# Mutations in a minibinder against an EthD domain-containing protein

Target, an EthD domain-containing protein: MSNDGPCLAFEVYRWAGTTSEEFRTHYKDVHAQIGKKIPGLVWYESFMNKDAQEGWPVIGGAPKPDAIVVMMFDSEESKQNVAQSAAWDEAAEDDIGFCSHFEIFEVERFTWIPESSLRQPYGEEVASLS

Starting minibinder: MKDRKEIIKEIKELGKELFEENIGYEIDKEKVKEVIELKEELLKIVKFSDSTKYLINKDIDVYKELLK

This is the structural model for those sequences.
């Protein structure tokens, strides 16, 4: 069960001239630093597609995004106002270099297995630690 | 004269259309020409970071090759 705030998910697609490595590097070094400025964010993660093919999507194939991005906001108001922020405008300008388009939709996050600092498979614990 | 936000909006609309055309169709070369022109115009009026500028110019070169 989640007690998370309002969430938006993005499917992000690169331009044909941007390699998948260039996409990932630019996103980490530049684009994410802009996105972090969006007001009201309490959680912001991106998942880079490691299987992405170079060039535009394969003709006749099912397209896969180059990244999945999720943003969680402190309030519904912050989420509904996201596109009116200066950070959003700055991100939209930066898109011209590496992102041909994205799809955006509302999501609800469920956490079935919480992240553990021990990095062990679910249900395996060191019984001697108290 | 178009302002920067209008140019960005048009480029993003063309980006989605060209992406969708490439999946199942031949790319519309008139849209490729238009996206090149808009990106070149945007480069004249926006001061991009070095990384962004490099990627824009690289993408323009790719599109110009598609027109040959």
């Amino acid at each position: 069960m989640s007690n998370d705030g309002p969430c938006l998910a993005f499917e992000v697609y690169r331009w044909a001239g941007t390699t998948s490595e260039e996409f990932r590097t630019h996103y980490k070094d530049v684009h994410a630093q802009i996105g972090k400025k969006i007001p009201g964010l309490v959680w912001y993660e991106s998942f880079m597609n490691k299987d992405a093919q170079e060039g535009w999507p394969v003709i006749g194939g099912a397209p896969k995004p180059d990244a999945i991005v999720v943003m969680m906001f402190d309030s519904e108001e912050s989420k509904q106002n996201v596109a009116q922020s200066a950070a959003w405008d700055e991100a939209a300008e930066d898109d011209i270099g590496f992102c041909s388009h994205f799809e955006i939709f509302e999501v609800e996050r469920f956490t079935w297995i919480p992240e553990s600092s021990l990095r062990q498979p679910y249900g395996e614990e060191v019984a001697s630690l108290s | 004269m178009k302002d920067r936000k209008e140019i960005i909006k048009e480029i993003k609309e063309l980006g989605k259309e060209l992406f969708e055309e490439n999946i199942g169709y031949e790319i519309d070369k008139e849209k490729v020409k238009e996206v090149i022109e808009l990106k070149e115009e945007l480069l004249k009026i926006v001061k991009f970071s070095d990384s962004t500028k490099y990627l824009i110019n690289k993408d323009i070169d790719v599109y110009k090759e598609l027109l040959k």

All structures and effects described here were computed rather than measured, and remain plausible but unverified predictions.

## p.Leu55Phe

The binder was modified through p.Leu55Phe, and its predicted affinity fell sharply. In helix 3, Leu55 rested against the target's Glu22, His26 and Gly97. Phenylalanine reached the same residues, while the binder's Lys58 stopped packing against target Glu22. The rigid ring may have been too bulky for a site that accommodated leucine.

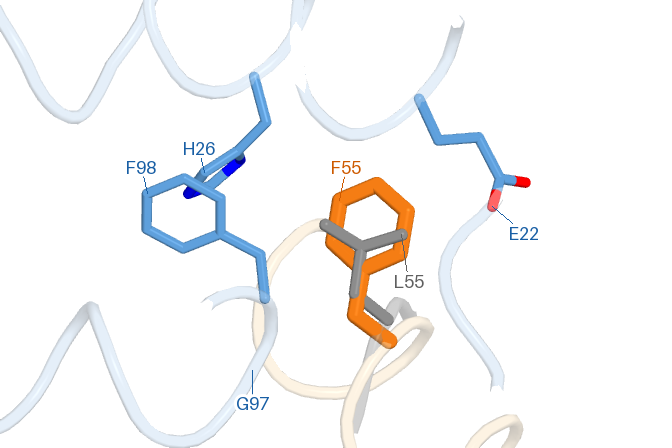
The p.Leu55Phe site, with the old side chain in gray, the new one in orange, and target Glu22, His26, Gly97 and Phe98 in blue. The close-ups each come from a single predicted structure, whose polar contacts are dashed; the text goes by what most predictions agree on, which may be fewer bonds.

## p.Phe48Ile

Under p.Phe48Ile, modelled binding was worse. Phe48, in the loop before helix 3, lay against target Glu93, whereas isoleucine kept no consistent contact with the target. The shorter, branched side chain probably could not reach the glutamate's hydrocarbon stem.

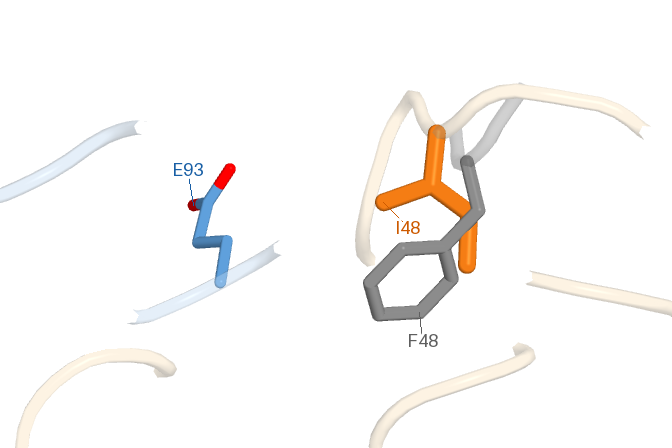
The p.Phe48Ile site with target Glu93.

## p.Ile8Phe

The p.Ile8Phe variant was predicted to bind far less strongly than the running best. Ile8, in helix 1, sat among target Ala92, Glu93 and Ile96. Phenylalanine lost Ala92, and the binder's Phe48 came away from target Glu93, suggesting that the ring disturbed a close fit. New contacts from binder Lys12 to target Ile96 and the Cys99 backbone did not compensate.

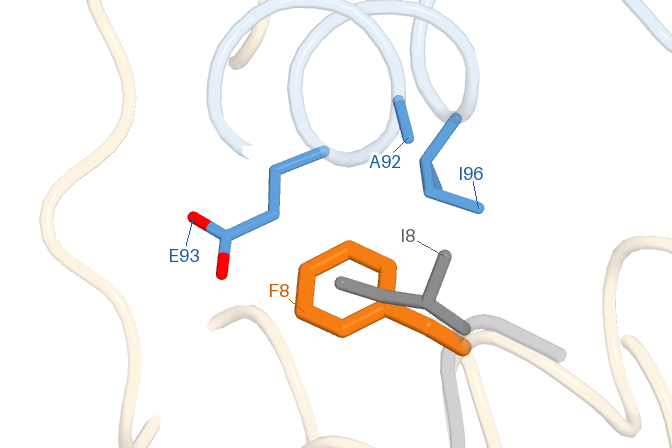
The p.Ile8Phe site with target Ala92, Glu93 and Ile96.

## p.Gly15Asn, p.Thr52Tyr and p.Lys58Tyr

Introducing p.Gly15Asn, p.Thr52Tyr and p.Lys58Tyr greatly decreased predicted affinity. Gly15, in helix 1, had grazed target Trp15, Ser100 and His101. In helix 3, Thr52 had hydrogen-bonded to target Asp94, and Lys58 had formed a salt bridge with target Glu22 and a hydrogen bond to the Gly17 backbone. The variant could not be placed reliably on the target, so its contacts were unknown. Crowding and the loss of a charge pair were both possible, but no single mutation could be blamed.

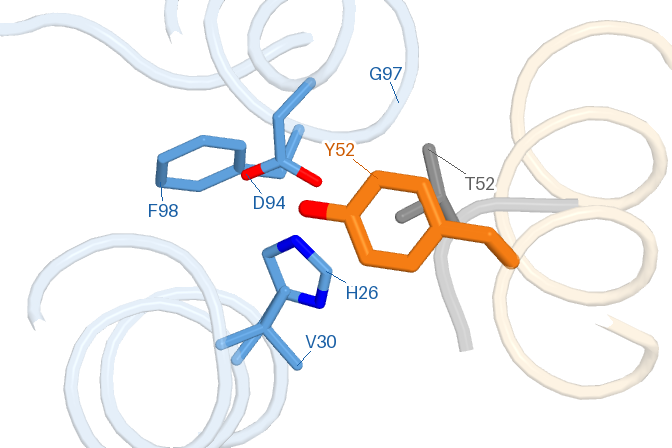
The p.Thr52Tyr site, with the variant laid onto the earlier design's pose beside target His26, Val30, Asp94, Gly97 and Phe98.

## p.Val62Ser

Were the binder to take on p.Val62Ser, the expected result would be little change in binding. Val62, in helix 3, leaned on target Gly17, which serine only brushed. That small contact apparently contributed little, and valine was retained.

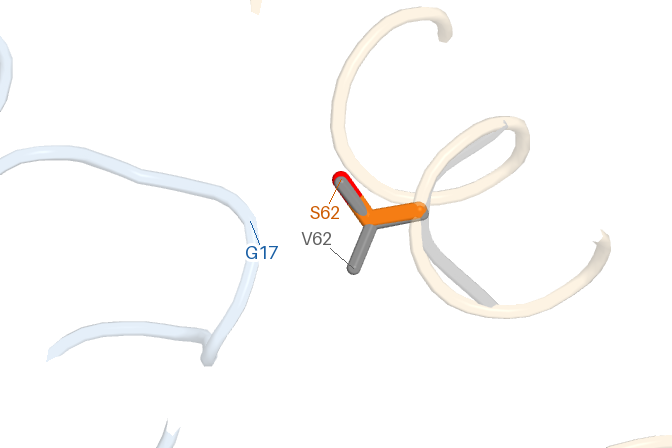
The p.Val62Ser site with target Gly17.

## p.Leu18Ile

The mutation p.Leu18Ile was evaluated for its computed effect on binding, and the call was neutral. Leu18, in helix 1, only skimmed target Trp56, and isoleucine had no lasting contact. Nearby, binder Phe19 traded target Pro57 for Trp56, while binder Asn22 left that tryptophan. These shifts may have offset one another. The starting design remained the running best.

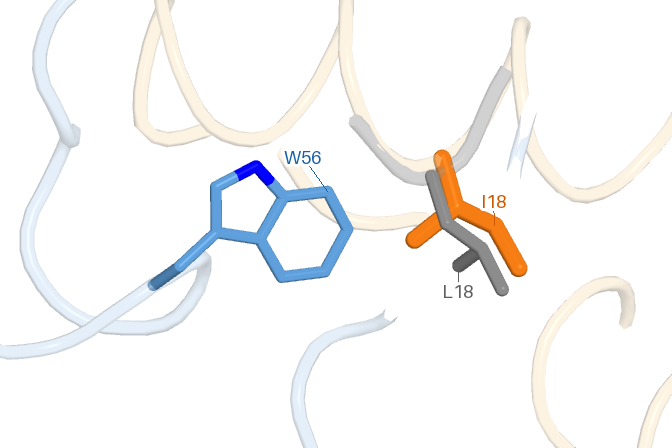
The p.Leu18Ile site with target Trp56.

## p.Lys12Gln, p.Asp59Asn and p.Val62Phe

The binder was modified through p.Lys12Gln, p.Asp59Asn and p.Val62Phe, and its predicted affinity rose. In helix 1, Gln12 gave up lysine's salt bridge with target Asp95 and made only glancing contacts. In helix 3, Asn59 stayed against target Trp15, but its hydrogen bond went to the backbone of Ala16 instead of Gly17. Phe62 extended beyond valine's contact with target Gly17 to Ala16 and Trp56.

Elsewhere, binder Lys39 gained a hydrogen bond to the target's Ile96 backbone and binder Tyr54 gained one to target Glu22, while binder Lys58 lost its bond to target Gly17. Broader coverage of the target loop around Ala16 may have helped, although no mutation was tested alone. All three were carried forward in the new running best.

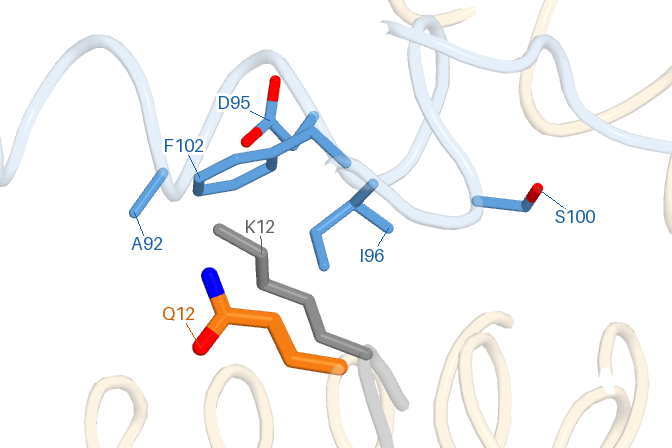
The p.Lys12Gln site with target Ala92, Asp95, Ile96, Ser100 and Phe102.

## p.Leu55Phe in the updated binder

Under p.Leu55Phe, predicted binding was much worse than for the new running best. Leu55 now lay against target Thr18, His26 and Gly97, and phenylalanine added Glu22 and Phe98 to these. Touching more of the target evidently did not mean fitting it better. The same result in two backgrounds suggested that the ring's size or shape was unsuitable.

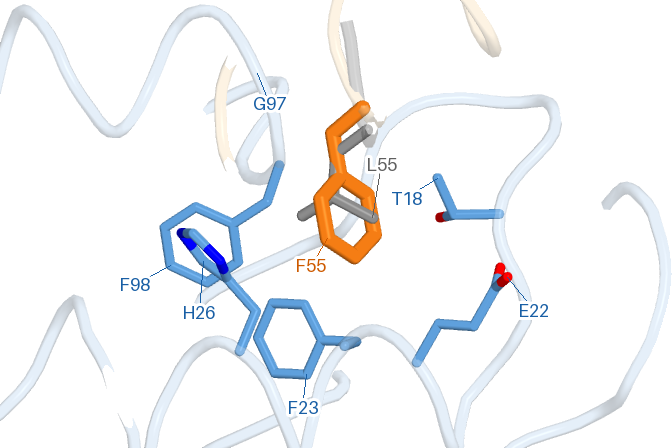
The p.Leu55Phe site with target Thr18, Glu22, Phe23, His26, Gly97 and Phe98.

## p.Ser49Ala, p.Leu55Phe and p.Phe62Leu

The variant carrying p.Ser49Ala, p.Leu55Phe and p.Phe62Leu was predicted to bind far less strongly than the running best. In the loop, Ala49 lost serine's faint contact with target Val30. Phe55 again spread onto target Glu22 and Phe98, and Leu62 retained only target Ala16. The hydrogen bond from binder Ser51 to target His26 also disappeared. Given its effect alone, p.Leu55Phe could have accounted for the decline, leaving the other mutations' effects unresolved.

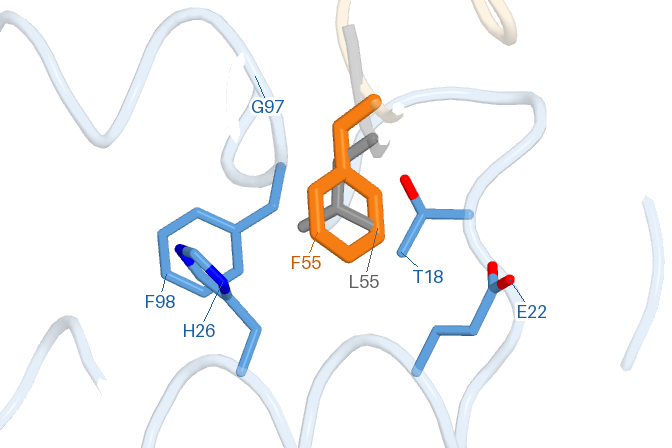
The p.Leu55Phe site with target Thr18, Glu22, His26, Gly97 and Phe98.

## p.Lys39Trp, p.Phe48His and p.Tyr63Phe

Introducing p.Lys39Trp, p.Phe48His and p.Tyr63Phe greatly decreased modelled affinity. In helix 2, Trp39 kept lysine's contact with target Trp15 and its hydrogen bond to the Ile96 backbone, but no longer packed against Ile96. His48 only grazed target Glu93, which phenylalanine had covered. In helix 3, Phe63 kept target Trp15 and Trp56 but lost Ala16. Binder Ile8 also left target Ile96, so poorer burial of that hydrophobic residue was a plausible shared cause.

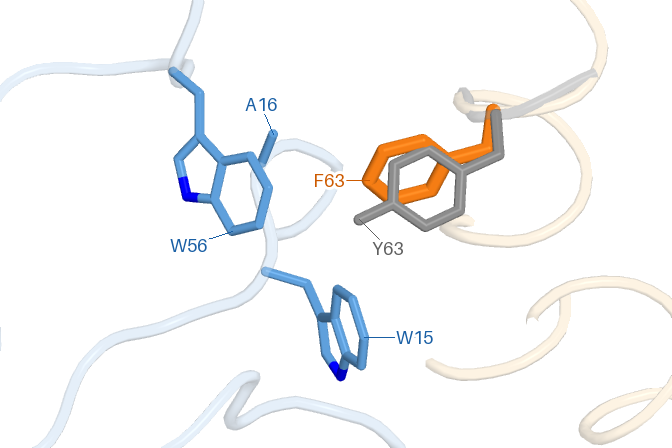
The p.Tyr63Phe site with target Trp15, Ala16 and Trp56.

## p.Asn22Leu

Were the binder to take on p.Asn22Leu, the predicted result would be an improvement in binding. Near the end of helix 1, Asn22 had rested on target Trp56. Leucine settled on target Pro57 instead, while binder Phe19 picked up target Trp56 and binder Lys58 met target Gly17. A nonpolar side chain probably suited this hydrophobic loop better than an amide, which is costly to remove from water. The mutation joined the running best.

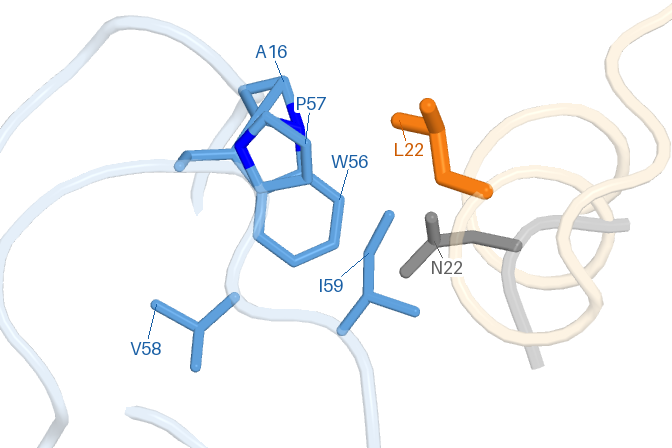
The p.Asn22Leu site with target Ala16, Trp56, Pro57, Val58 and Ile59.

## p.Ile8Val, p.Phe19Tyr and p.Thr52Asn

Together, p.Ile8Val, p.Phe19Tyr and p.Thr52Asn were evaluated for their predicted effect on binding, and the call was unfavorable. Val8 kept isoleucine's partners. In helix 1, Tyr19 stayed against target Tyr13, Pro63 and His101 but exchanged Trp56 for Pro57. Asn52 kept threonine's bond to target Asp94, touched His26, and added hydrogen bonds to the Asp94 and Gly97 backbones. The contacts did not readily explain the decline, though burying more polar groups may have carried a cost.

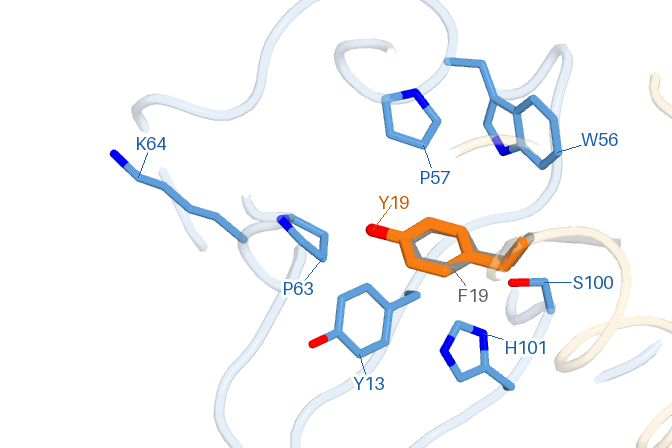
The p.Phe19Tyr site with target residues including Tyr13, Trp56, Pro57, Pro63 and His101.

## p.Leu22Val

The binder was modified through p.Leu22Val, and its computed affinity fell. Both side chains touched target Pro57, so no lost partner explained the result. Valine is shorter and less suited to helices than leucine, and either property could have mattered. Leucine stayed.

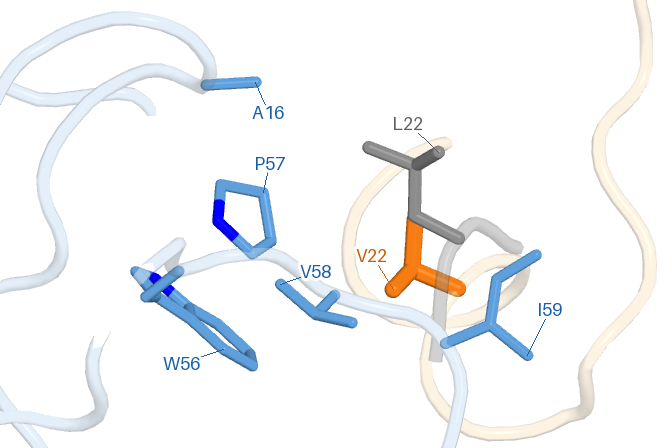
The p.Leu22Val site with target Ala16, Trp56, Pro57, Val58 and Ile59.

## p.Ser49Asn, p.Ile56Met and p.Phe62Gln

Under p.Ser49Asn, p.Ile56Met and p.Phe62Gln, modelled binding was much worse. Asn49 made fuller contact with target Val30 than serine had, and Met56, in helix 3, added target Gly97 to isoleucine's contact with Ile96. Gln62 still met target Ala16 and Gly17, but with a polar amide in place of a ring. Binder Phe19, Tyr54 and Leu55 lost their packing against target Trp56, Glu22 and Thr18, respectively. Those losses may have outweighed the gains, but could not be assigned to one mutation.

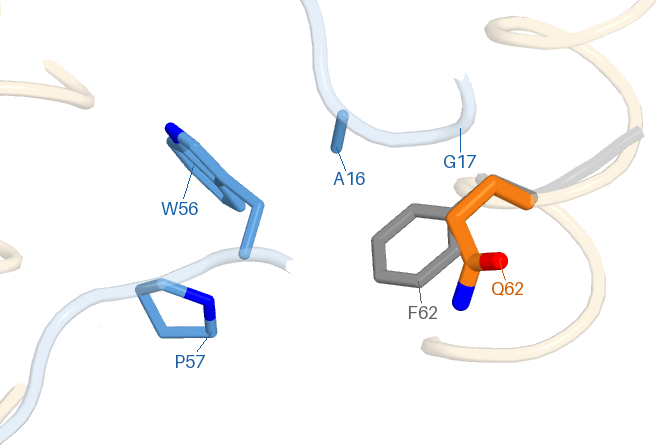
The p.Phe62Gln site with target Ala16, Gly17, Trp56 and Pro57.

## p.Ile11Arg, p.Gln12Ile and p.Thr52Gln

The variant with p.Ile11Arg, p.Gln12Ile and p.Thr52Gln was predicted to bind far less strongly than the running best. Ile11, in helix 1, lay against target Trp15 and Ile96. Arginine kept both, adding a salt bridge with target Asp95 and hydrogen bonds to the Cys99 and Ser100 backbones. Ile12, like glutamine, hardly engaged the target. Gln52 preserved the bond to target Asp94, but binder Ser51 lost its bond to target His26. Placing a charge beside hydrophobic residues may have cost more than the new polar contacts returned, although that mutation was not isolated.

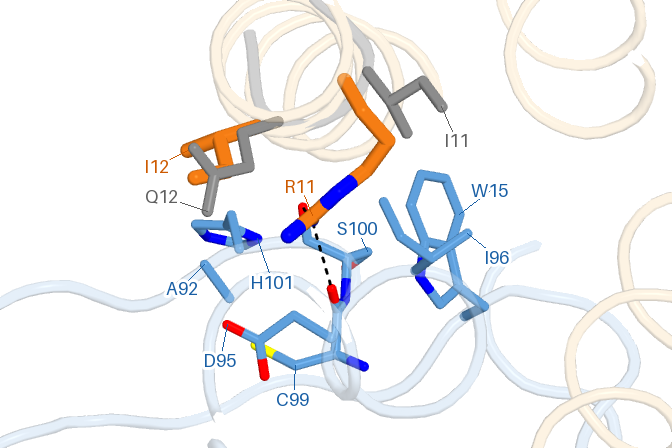
The p.Ile11Arg and p.Gln12Ile sites with target residues including Trp15, Asp95, Ile96, Cys99 and Ser100.

## p.Glu34Lys

Introducing p.Glu34Lys left predicted affinity essentially unchanged. Neither side chain at this helix 2 position made sustained contact with the target, which probably explained why charge reversal was tolerated. The mutation was not carried forward.

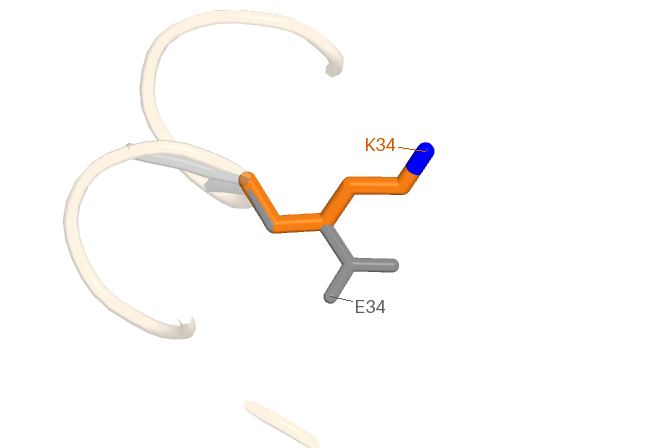
The p.Glu34Lys site, with no target residue close enough to be drawn.

## The design with p.Lys12Gln, p.Asn22Leu, p.Asp59Asn and p.Val62Phe

The overall best design carried these four mutations. Its interface was modelled with confidence, and it was predicted to bind far better than the starting design.

Final sequence: MKDRKEIIKEIQELGKELFEELIGYEIDKEKVKEVIELKEELLKIVKFSDSTKYLINKNIDFYKELLK

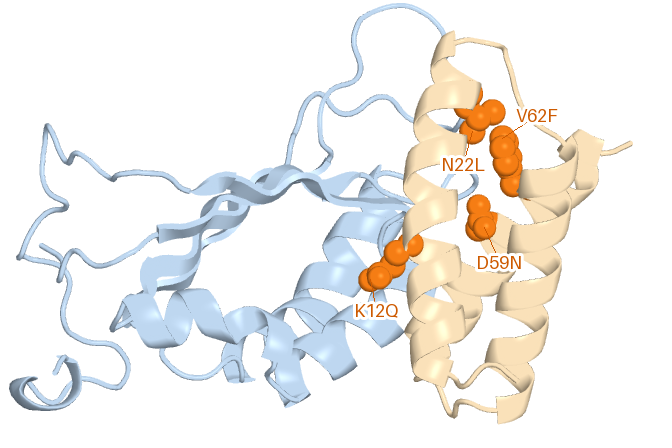
The whole final complex, with the target in pale blue, the binder in pale orange, and side chains that differ from the start as orange spheres.

The predictions favored a hydrophobic center, with binder Ile8, Ile11, Val35, Leu42, Ile56 and the stem of Lys39 covering target Trp15 and Ile96. Around it, binder Arg4, Lys5, Lys16 and Lys58 paired with target Glu93, Asp89, Glu103 and Glu22, respectively. The binder's small polar Ser51 and Thr52 bonded to target His26 and Asp94, and its aromatic Phe19 lay among target Tyr13, Trp56, Pro63 and His101.

Single mutations gave the clearest predicted preferences in the binder: leucine over asparagine or valine at 22, phenylalanine over isoleucine at 48, and aliphatic side chains over phenylalanine at 8 and 55. Gln12, Asn59 and Phe62 were favored as a set. The predictions argued against rings at 8 and 55, shorter side chains at 22 and 48 and, less certainly, a charge at 11 or larger residues at 52. Extra contacts alone did not reliably improve predicted binding.